# Reading a nanobody interface on Thf1

An arginine projects from a helix of Thf1, a protein from Gloeobacterales, and the CDR3 loop of our starting nanobody gathers around it. Its side chain offers a positive charge, hydrogen-bond donors and a flat face to lean against, within a mostly helical site.

The target sequence: MTSKRTVSDSKRAFFAAYPRPVNSIYRRVIDELLVEVHLLITNQDFRHDPLFATGLLTAYQALMEGYTPVEQRDAILRALCTALELSYEQLHTDAAQWRAIAAELPAQEVLEVMAGKREAGDGRLKAMGDTLAGIANAERFKYSRLFSLGLANILEQAGRAAAMSEKDRLERLQQICTYLKLDYNRVKRDLDFFHSVLERIKRSKEVVDELSQTERRKREERAVSQPG

The starting nanobody: DVQLVESGGGLVQAGGSLRLSCAASGFTVISYDMYWGRQAPGKGREWVSGILAGSTFPAYASSVKGRFTISRDNAKNTLYLQMNNLKPEDTALYYCARLSIRDSEGDYWGQGTQVTVSS

Predicted complex (target, then binder):
Amino acid sequence: MTSKRTVSDSKRAFFAAYPRPVNSIYRRVIDELLVEVHLLITNQDFRHDPLFATGLLTAYQALMEGYTPVEQRDAILRALCTALELSYEQLHTDAAQWRAIAAELPAQEVLEVMAGKREAGDGRLKAMGDTLAGIANAERFKYSRLFSLGLANILEQAGRAAAMSEKDRLERLQQICTYLKLDYNRVKRDLDFFHSVLERIKRSKEVVDELSQTERRKREERAVSQPG
Amino acid sequence: DVQLVESGGGLVQAGGSLRLSCAASGFTVISYDMYWGRQAPGKGREWVSGILAGSTFPAYASSVKGRFTISRDNAKNTLYLQMNNLKPEDTALYYCARLSIRDSEGDYWGQGTQVTVSS
Repeated sequence: MTSKRTVSDSKRAFFAAYPRPVNSIYRRVIDELLVEVHLLITNQDFRHDPLFATGLLTAYQALMEGYTPVEQRDAILRALCTALELSYEQLHTDAAQWRAIAAELPAQEVLEVMAGKREAGDGRLKAMGDTLAGIANAERFKYSRLFSLGLANILEQAGRAAAMSEKDRLERLQQICTYLKLDYNRVKRDLDFFHSVLERIKRSKEVVDELSQTERRKREERAVSQPG
Repeated sequence: DVQLVESGGGLVQAGGSLRLSCAASGFTVISYDMYWGRQAPGKGREWVSGILAGSTFPAYASSVKGRFTISRDNAKNTLYLQMNNLKPEDTALYYCARLSIRDSEGDYWGQGTQVTVSS
């Protein structure tokens, strides 16, 4: 029997797996994500599910959209998975499969399964429905913001296929929350907060880019006016 | 315009191999979730393999894992599916897709390329 891993253990494992500097704009974001996931997965009620997986990847993809060089986005994610003892393969497989279900299968059927209003007979839609029913009937379910991000991502995929308005998607989200026994207001707040974080990162990147462009223009202006 | 054009399908004997290509235009394949799907006669669409935006790790359906390999060639802006040890049940119309992870962008599918595996 081993002692539980601490946040410090996870941070050390991350730096061991990614022994390179992280871009300063993103350093806090990555640290906060590592801590958030660590605290979630060490909770005794936490269970891996495809919505957690989709949510983690949705969050990571969005938070790191502006990260350069692009190849380091994947390297950092692999290091996070190593540090948190998560399966990089399982995260990608779950997210790819569930996003594909939402995009390819009849949108109305997907939406009804998500809201607990349809029992699929077989196939991928049945597997999705069984997972959601398990969550809905769980004695103790550990909710997280990452779960809500996954739920929102899958709903967005299906809603786009069904040409749903934002109002319709929010109404459906409320129905899904009722089915899964989740507090809709908590879910909505978590989604809104995440979007505000994304806007902060975008503004920070824009400021840095503007400063870099200004310095470059000043160097170019000096070079033109100082023929050598 | 976003376009996806598949090629490389054909008739092959069981145990054989084929390499499918998906030539993309109007966007950069590394920047989007890309996947291969298939649809057998009389059946619904089935997800086969994918690579998520910004990732180098491919994901596979259990029915093809170990036999199929998805890859990207950024210089050619092309997605590939190497299919080995083909079985008659792999017979299907194979298509590639780009799935959006953003509200403001749409999903796109190619028209597909037929793969027929004879016993």

Every structure and outcome here is computed, not measured, with rankings reflecting how a prediction model rates the interface. Each variant is built on the running best and compared with it. Residues are numbered sequentially along each chain, without an antibody numbering scheme.

## Variant 1: L52Y and E105D

With L52Y in CDR2 and E105D in CDR3, the nanobody ranks worse than the start. Its Leu52 rests against the target's His92 and Ala96, while its Glu105 only grazes target Arg160. The variant cannot be placed reliably, so its new contacts are unknown. Tyrosine may be too bulky beside that helix, though neither mutation is tested alone.

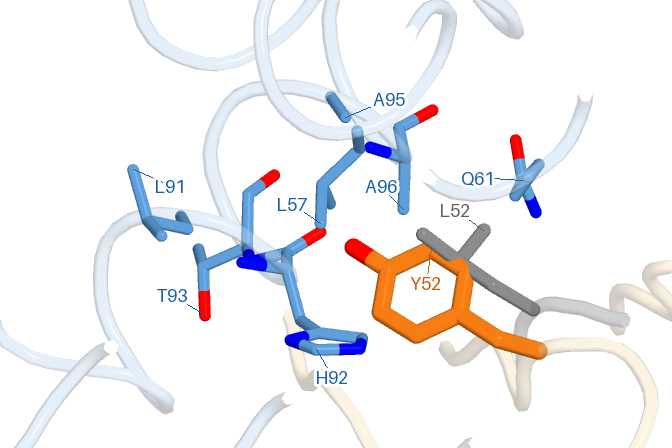
L52Y overlaid on the earlier pose near target His92 and Ala96, with the old side chain gray, the new one orange and target residues blue. Dashes in these pictures mark polar contacts in a single prediction; a bond that most other predictions lack is treated as absent in the text.

## Variant 2: D33W and I101N

Pairing D33W in CDR1 with I101N in CDR3 also ranks worse. The binder's Asp33 forms a salt bridge with target Arg99 and a hydrogen bond with target Gln61, which binder Ile101 also touches. No dependable pose emerges. Tryptophan cannot replace the negative charge and asparagine offers less nonpolar surface, so either could contribute.

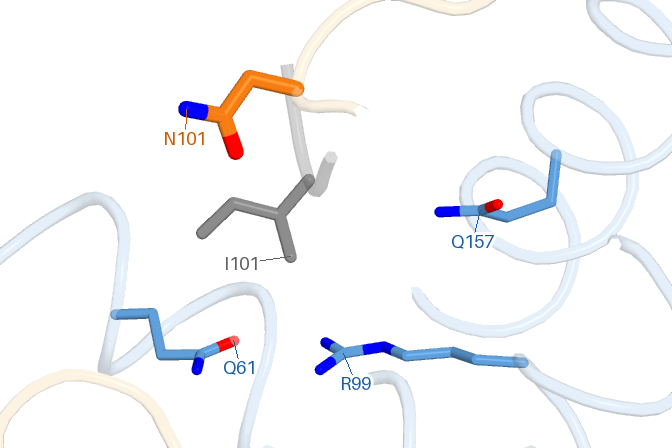
I101N superimposed on the earlier pose, beside target Gln61, Arg99 and Gln157.

## Variant 3: F57Q and L99N

F57Q in CDR2 and L99N in CDR3 together rank better, giving a new running best. The binder's Phe57 lies against target Tyr88 and Glu89. Glutamine keeps both contacts and adds target His92, perhaps because a flexible polar side chain suits this polar patch. Meanwhile, binder Asn99 only brushes target Ala103 and Gln157, giving up leucine's packing against the alanine. The contacts point toward Gln57, but the credit cannot be separated.

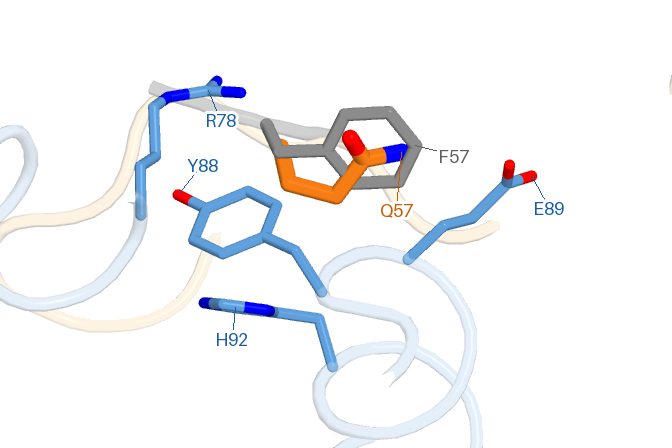
F57Q among target Arg78, Tyr88, Glu89 and His92.

## Variant 4: T56Y and D103Y

The variant carrying T56Y in CDR2 and D103Y in CDR3 ranks far worse. In the running best, Thr56 hydrogen-bonds to the target's Asp74 and Arg78, and Asp103 pairs with target Arg169. Large rings may disrupt these compact polar contacts, but the prediction is too uncertain to show how.

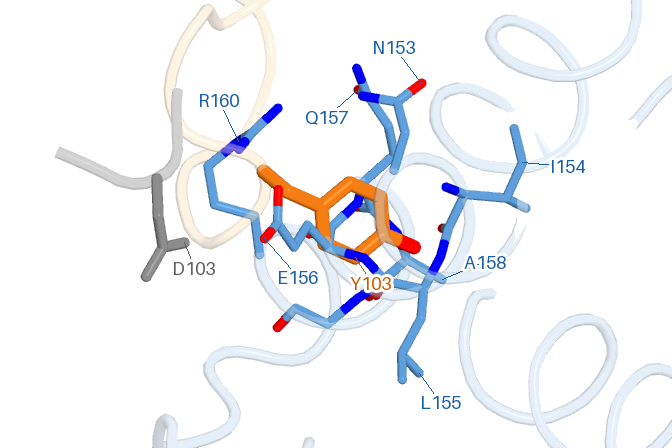
D103Y laid over the earlier pose, near target Glu156, Gln157 and Arg160.

## Variant 5: I30Y and D33T

Two CDR1 mutations, I30Y and D33T, leave the design ranking far worse, with no trustworthy pose. The binder's Ile30 had made a hydrophobic contact with target Val70, where tyrosine may fit poorly. Threonine, like tryptophan earlier, removes the charge that pairs with target Arg99. That suggests Asp33 matters, although both of its replacements come with another mutation.

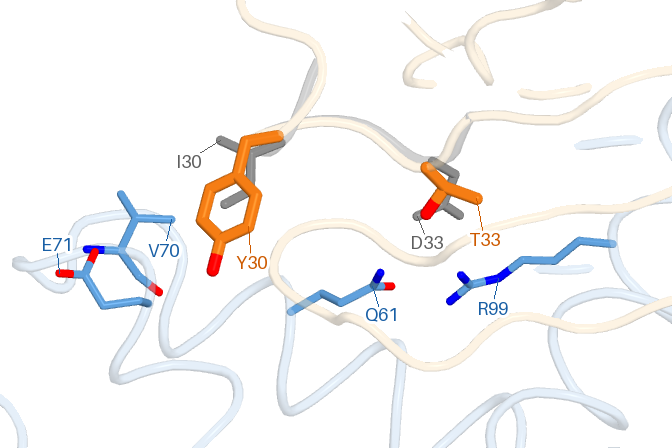
D33T and I30Y placed on the earlier pose, with target Gln61, Val70 and Arg99.

## Variant 6: T56I and I101V

Combining T56I and I101V ranks far worse. Isoleucine lacks the hydroxyl that binder Thr56 can offer to target Asp74 and Arg78, while valine shortens the side chain facing target Gln61. The model settles on no clear arrangement. Losing the hydroxyl is a plausible cause, but valine may share the blame.

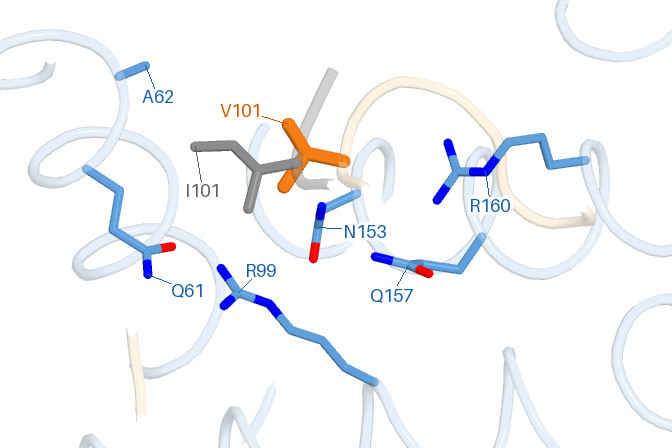
I101V overlaid on the earlier pose, near target Gln61, Ala62 and Gln157.

## Variant 7: D107N

On its own, D107N in CDR3 ranks far better and becomes the running best. The binder's Asp107 had formed a salt bridge with target Arg160. Asparagine instead lies against that arginine and hydrogen-bonds to both it and target Gln157. Farther away, binder Ala59 gains contact with target Thr93.

Here the gain belongs to one mutation. An amide can both donate and accept hydrogen bonds, which may suit this glutamine and arginine pair better than a simple opposite charge.

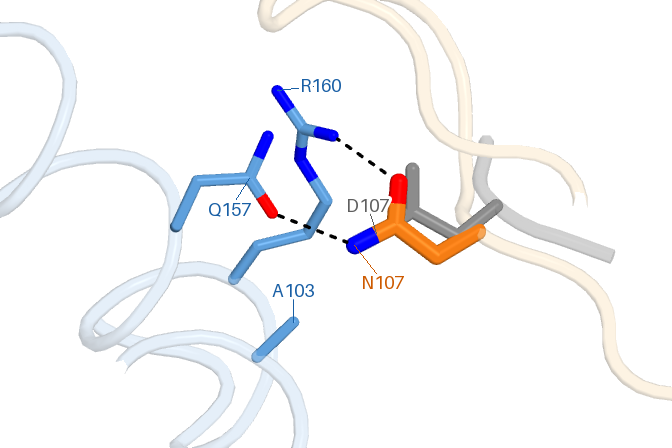
D107N with target Ala103, Gln157 and Arg160.

## Variant 8: I101L and D103S

I101L and D103S, both in CDR3, rank about level with the running best and are not kept. Leucine retains isoleucine's contact with target Gln61 but loses target Ala62. The binder's Asp103 bridges to target Arg160 and Arg169, yet also sits near the like-charged target Glu156. Serine keeps only the packing against Glu156, so lost attraction and relieved repulsion may roughly cancel.

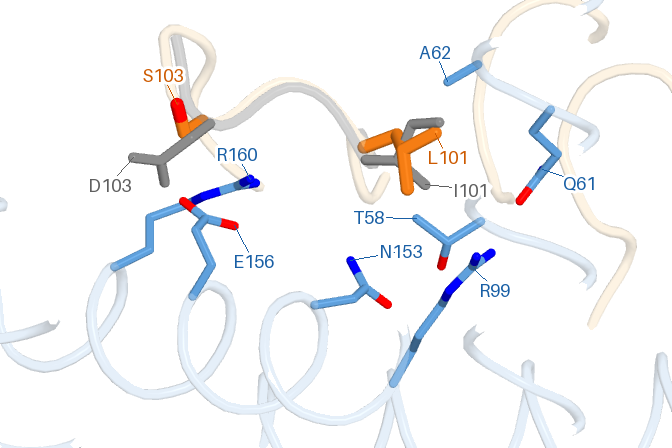
I101L and D103S near target Gln61, Ala62, Glu156 and Arg160.

## Variant 9: Y35R and R102E

Y35R in CDR1 plus R102E in CDR3 ranks worse. Binder position 35 trades a hydrogen bond to target Glu104 for a salt bridge. Reversing the charge of binder Arg102 removes its salt bridge with target Glu65 and its backbone hydrogen bond to target Arg160. The neighboring Ile101 also leaves target Gln61 and Ala62, suggesting that the loop shifts.

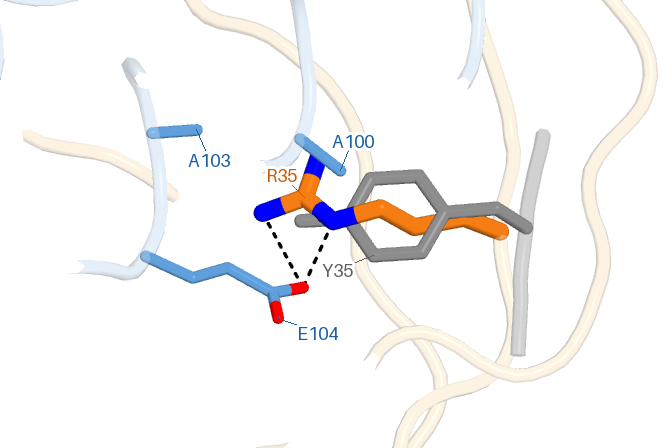
Y35R beside target Ala100, Ala103 and Glu104.

## Variant 10: G54S and N99L

With G54S in CDR2 and N99L in CDR3, the design ranks better, and both mutations carry forward. Where binder Gly54 scarcely reaches the target, serine meets target Arg73 and hydrogen-bonds to it. The restored Leu99 nestles against target Arg99 and Ala103, whose nonpolar carbons probably suit it. Either could help, and since leucine was removed in an earlier improvement, its own contribution remains unsettled.

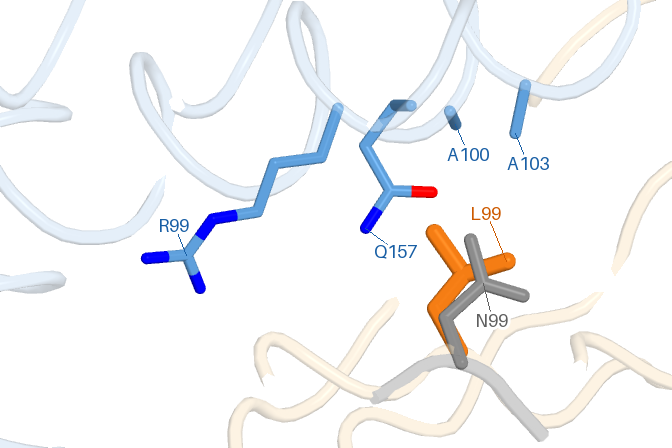
N99L among target Arg99, Ala100, Ala103 and Gln157.

## Variant 11: S55D and I101L

S55D in CDR2, together with I101L, ranks far worse and yields no reliable pose. The binder's Ser55 had hydrogen-bonded to target Tyr88 and His92. Because I101L was tolerated in variant 8, suspicion falls on the aspartate, which could upset those bonds and bring negative charge near target Asp74.

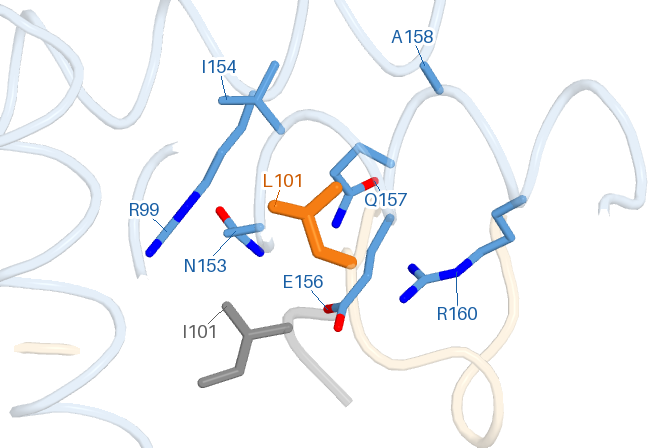
I101L superimposed on the earlier pose, with target Arg99, Asn153, Gln157 and Arg160.

## Variant 12: T56D and S100F

After T56D and the CDR3 mutation S100F, the nanobody ranks far worse. Its Asp56 loses threonine's hydrogen bonds and faces the like charge of target Asp74. Its Phe100 lies against target Glu156, Gln157 and Arg160, but without the backbone hydrogen bonds serine made to the latter two. Binder Leu99 and Ile101 lose packing too. The ring's added surface apparently cannot offset these losses.

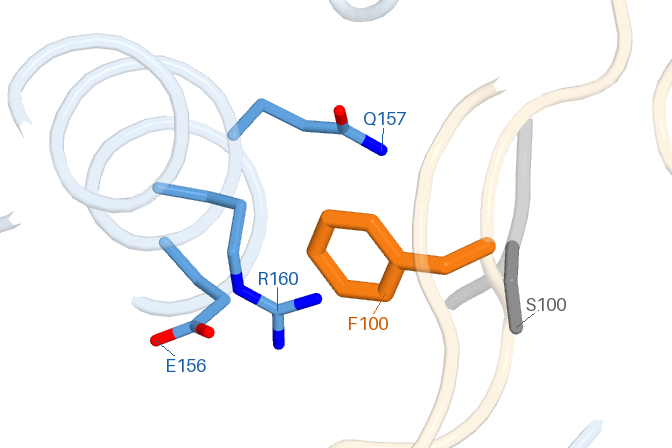
S100F next to target Glu156, Gln157 and Arg160.

## Variant 13: Y35R and S55A

Y35R, this time with S55A, ranks worse. The arginine again forms a salt bridge with target Glu104 but lacks tyrosine's contact with target Ala100. Alanine drops the hydrogen bonds to target Tyr88 and His92, and binder Trp109 loses its packing against target Ala103 and Glu104. Both Y35R variants fall behind, hinting that the aromatic ring is worth more than the charge, though neither isolates it.

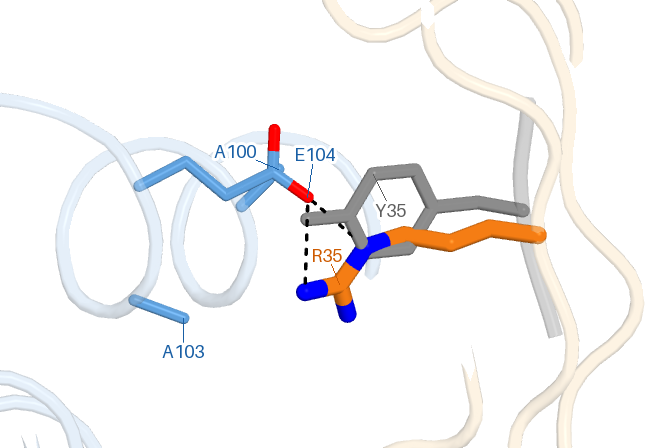
Y35R facing target Ala100, Ala103 and Glu104.

## Variant 14: S54L and N107F

The combination of S54L and N107F ranks far worse. The binder's Leu54 touches target Gln61 and Arg73 but loses serine's hydrogen bond. Its Phe107 turns toward target Ala103 and Glu104, abandoning the bonds to target Gln157 and Arg160. Both mutations exchange hydrogen bonds for hydrophobic bulk, seemingly a poor trade beside these arginines.

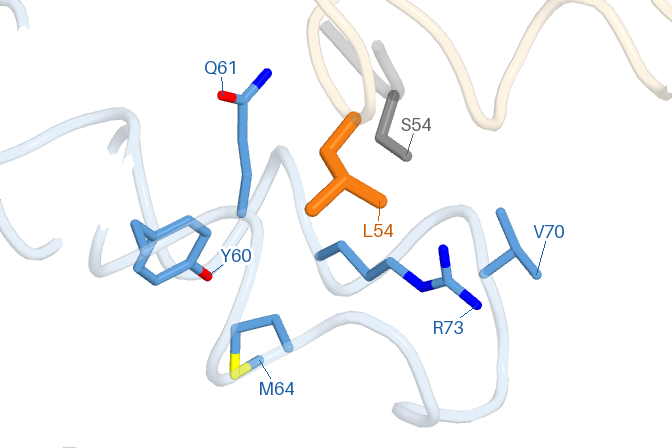
S54L near target Gln61, Val70 and Arg73.

## The overall best

Variant 10 is the best design and ranks far better than the start. It carries G54S, F57Q and D107N, with position 99 back at leucine.

Its sequence: DVQLVESGGGLVQAGGSLRLSCAASGFTVISYDMYWGRQAPGKGREWVSGILASSTQPAYASSVKGRFTISRDNAKNTLYLQMNNLKPEDTALYYCARLSIRDSEGNYWGQGTQVTVSS

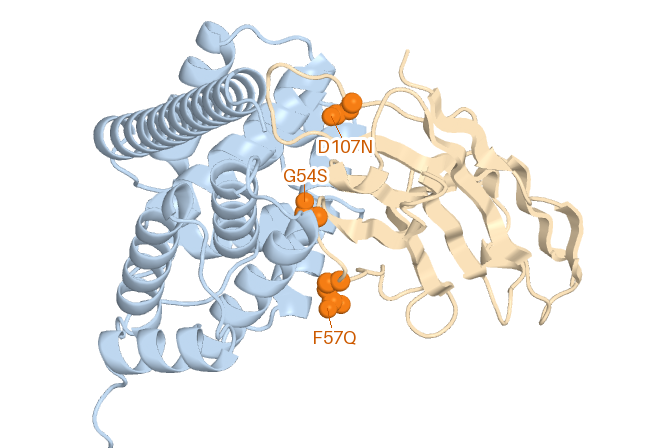
The final complex, with the target pale blue, the binder pale orange and the side chains changed by G54S, F57Q and D107N as orange spheres.

## What Thf1 wants from a binder

The predictions most clearly favor a neutral amide at binder position 107, bonding to target Gln157 and Arg160. In CDR2 they favor small hydroxyl side chains at 54, 55 and 56, facing target Arg73, Asp74, Arg78, Tyr88 and His92, with glutamine at 57. That evidence comes from paired mutations and is less certain.

The favored binder also keeps an acid at 33 for target Arg99, a base at 102 for target Glu65, and tyrosine at 35 for target Glu104. Aliphatic side chains at 30, 52, 99 and 101 supply packing, alongside the untested framework residues Trp47 and Trp109. Position 103 appears to tolerate serine.

The predictions argue against acids at binder positions 55, 56 and 102, arginine at 35, and bulky hydrophobic side chains where a small polar one already makes hydrogen bonds.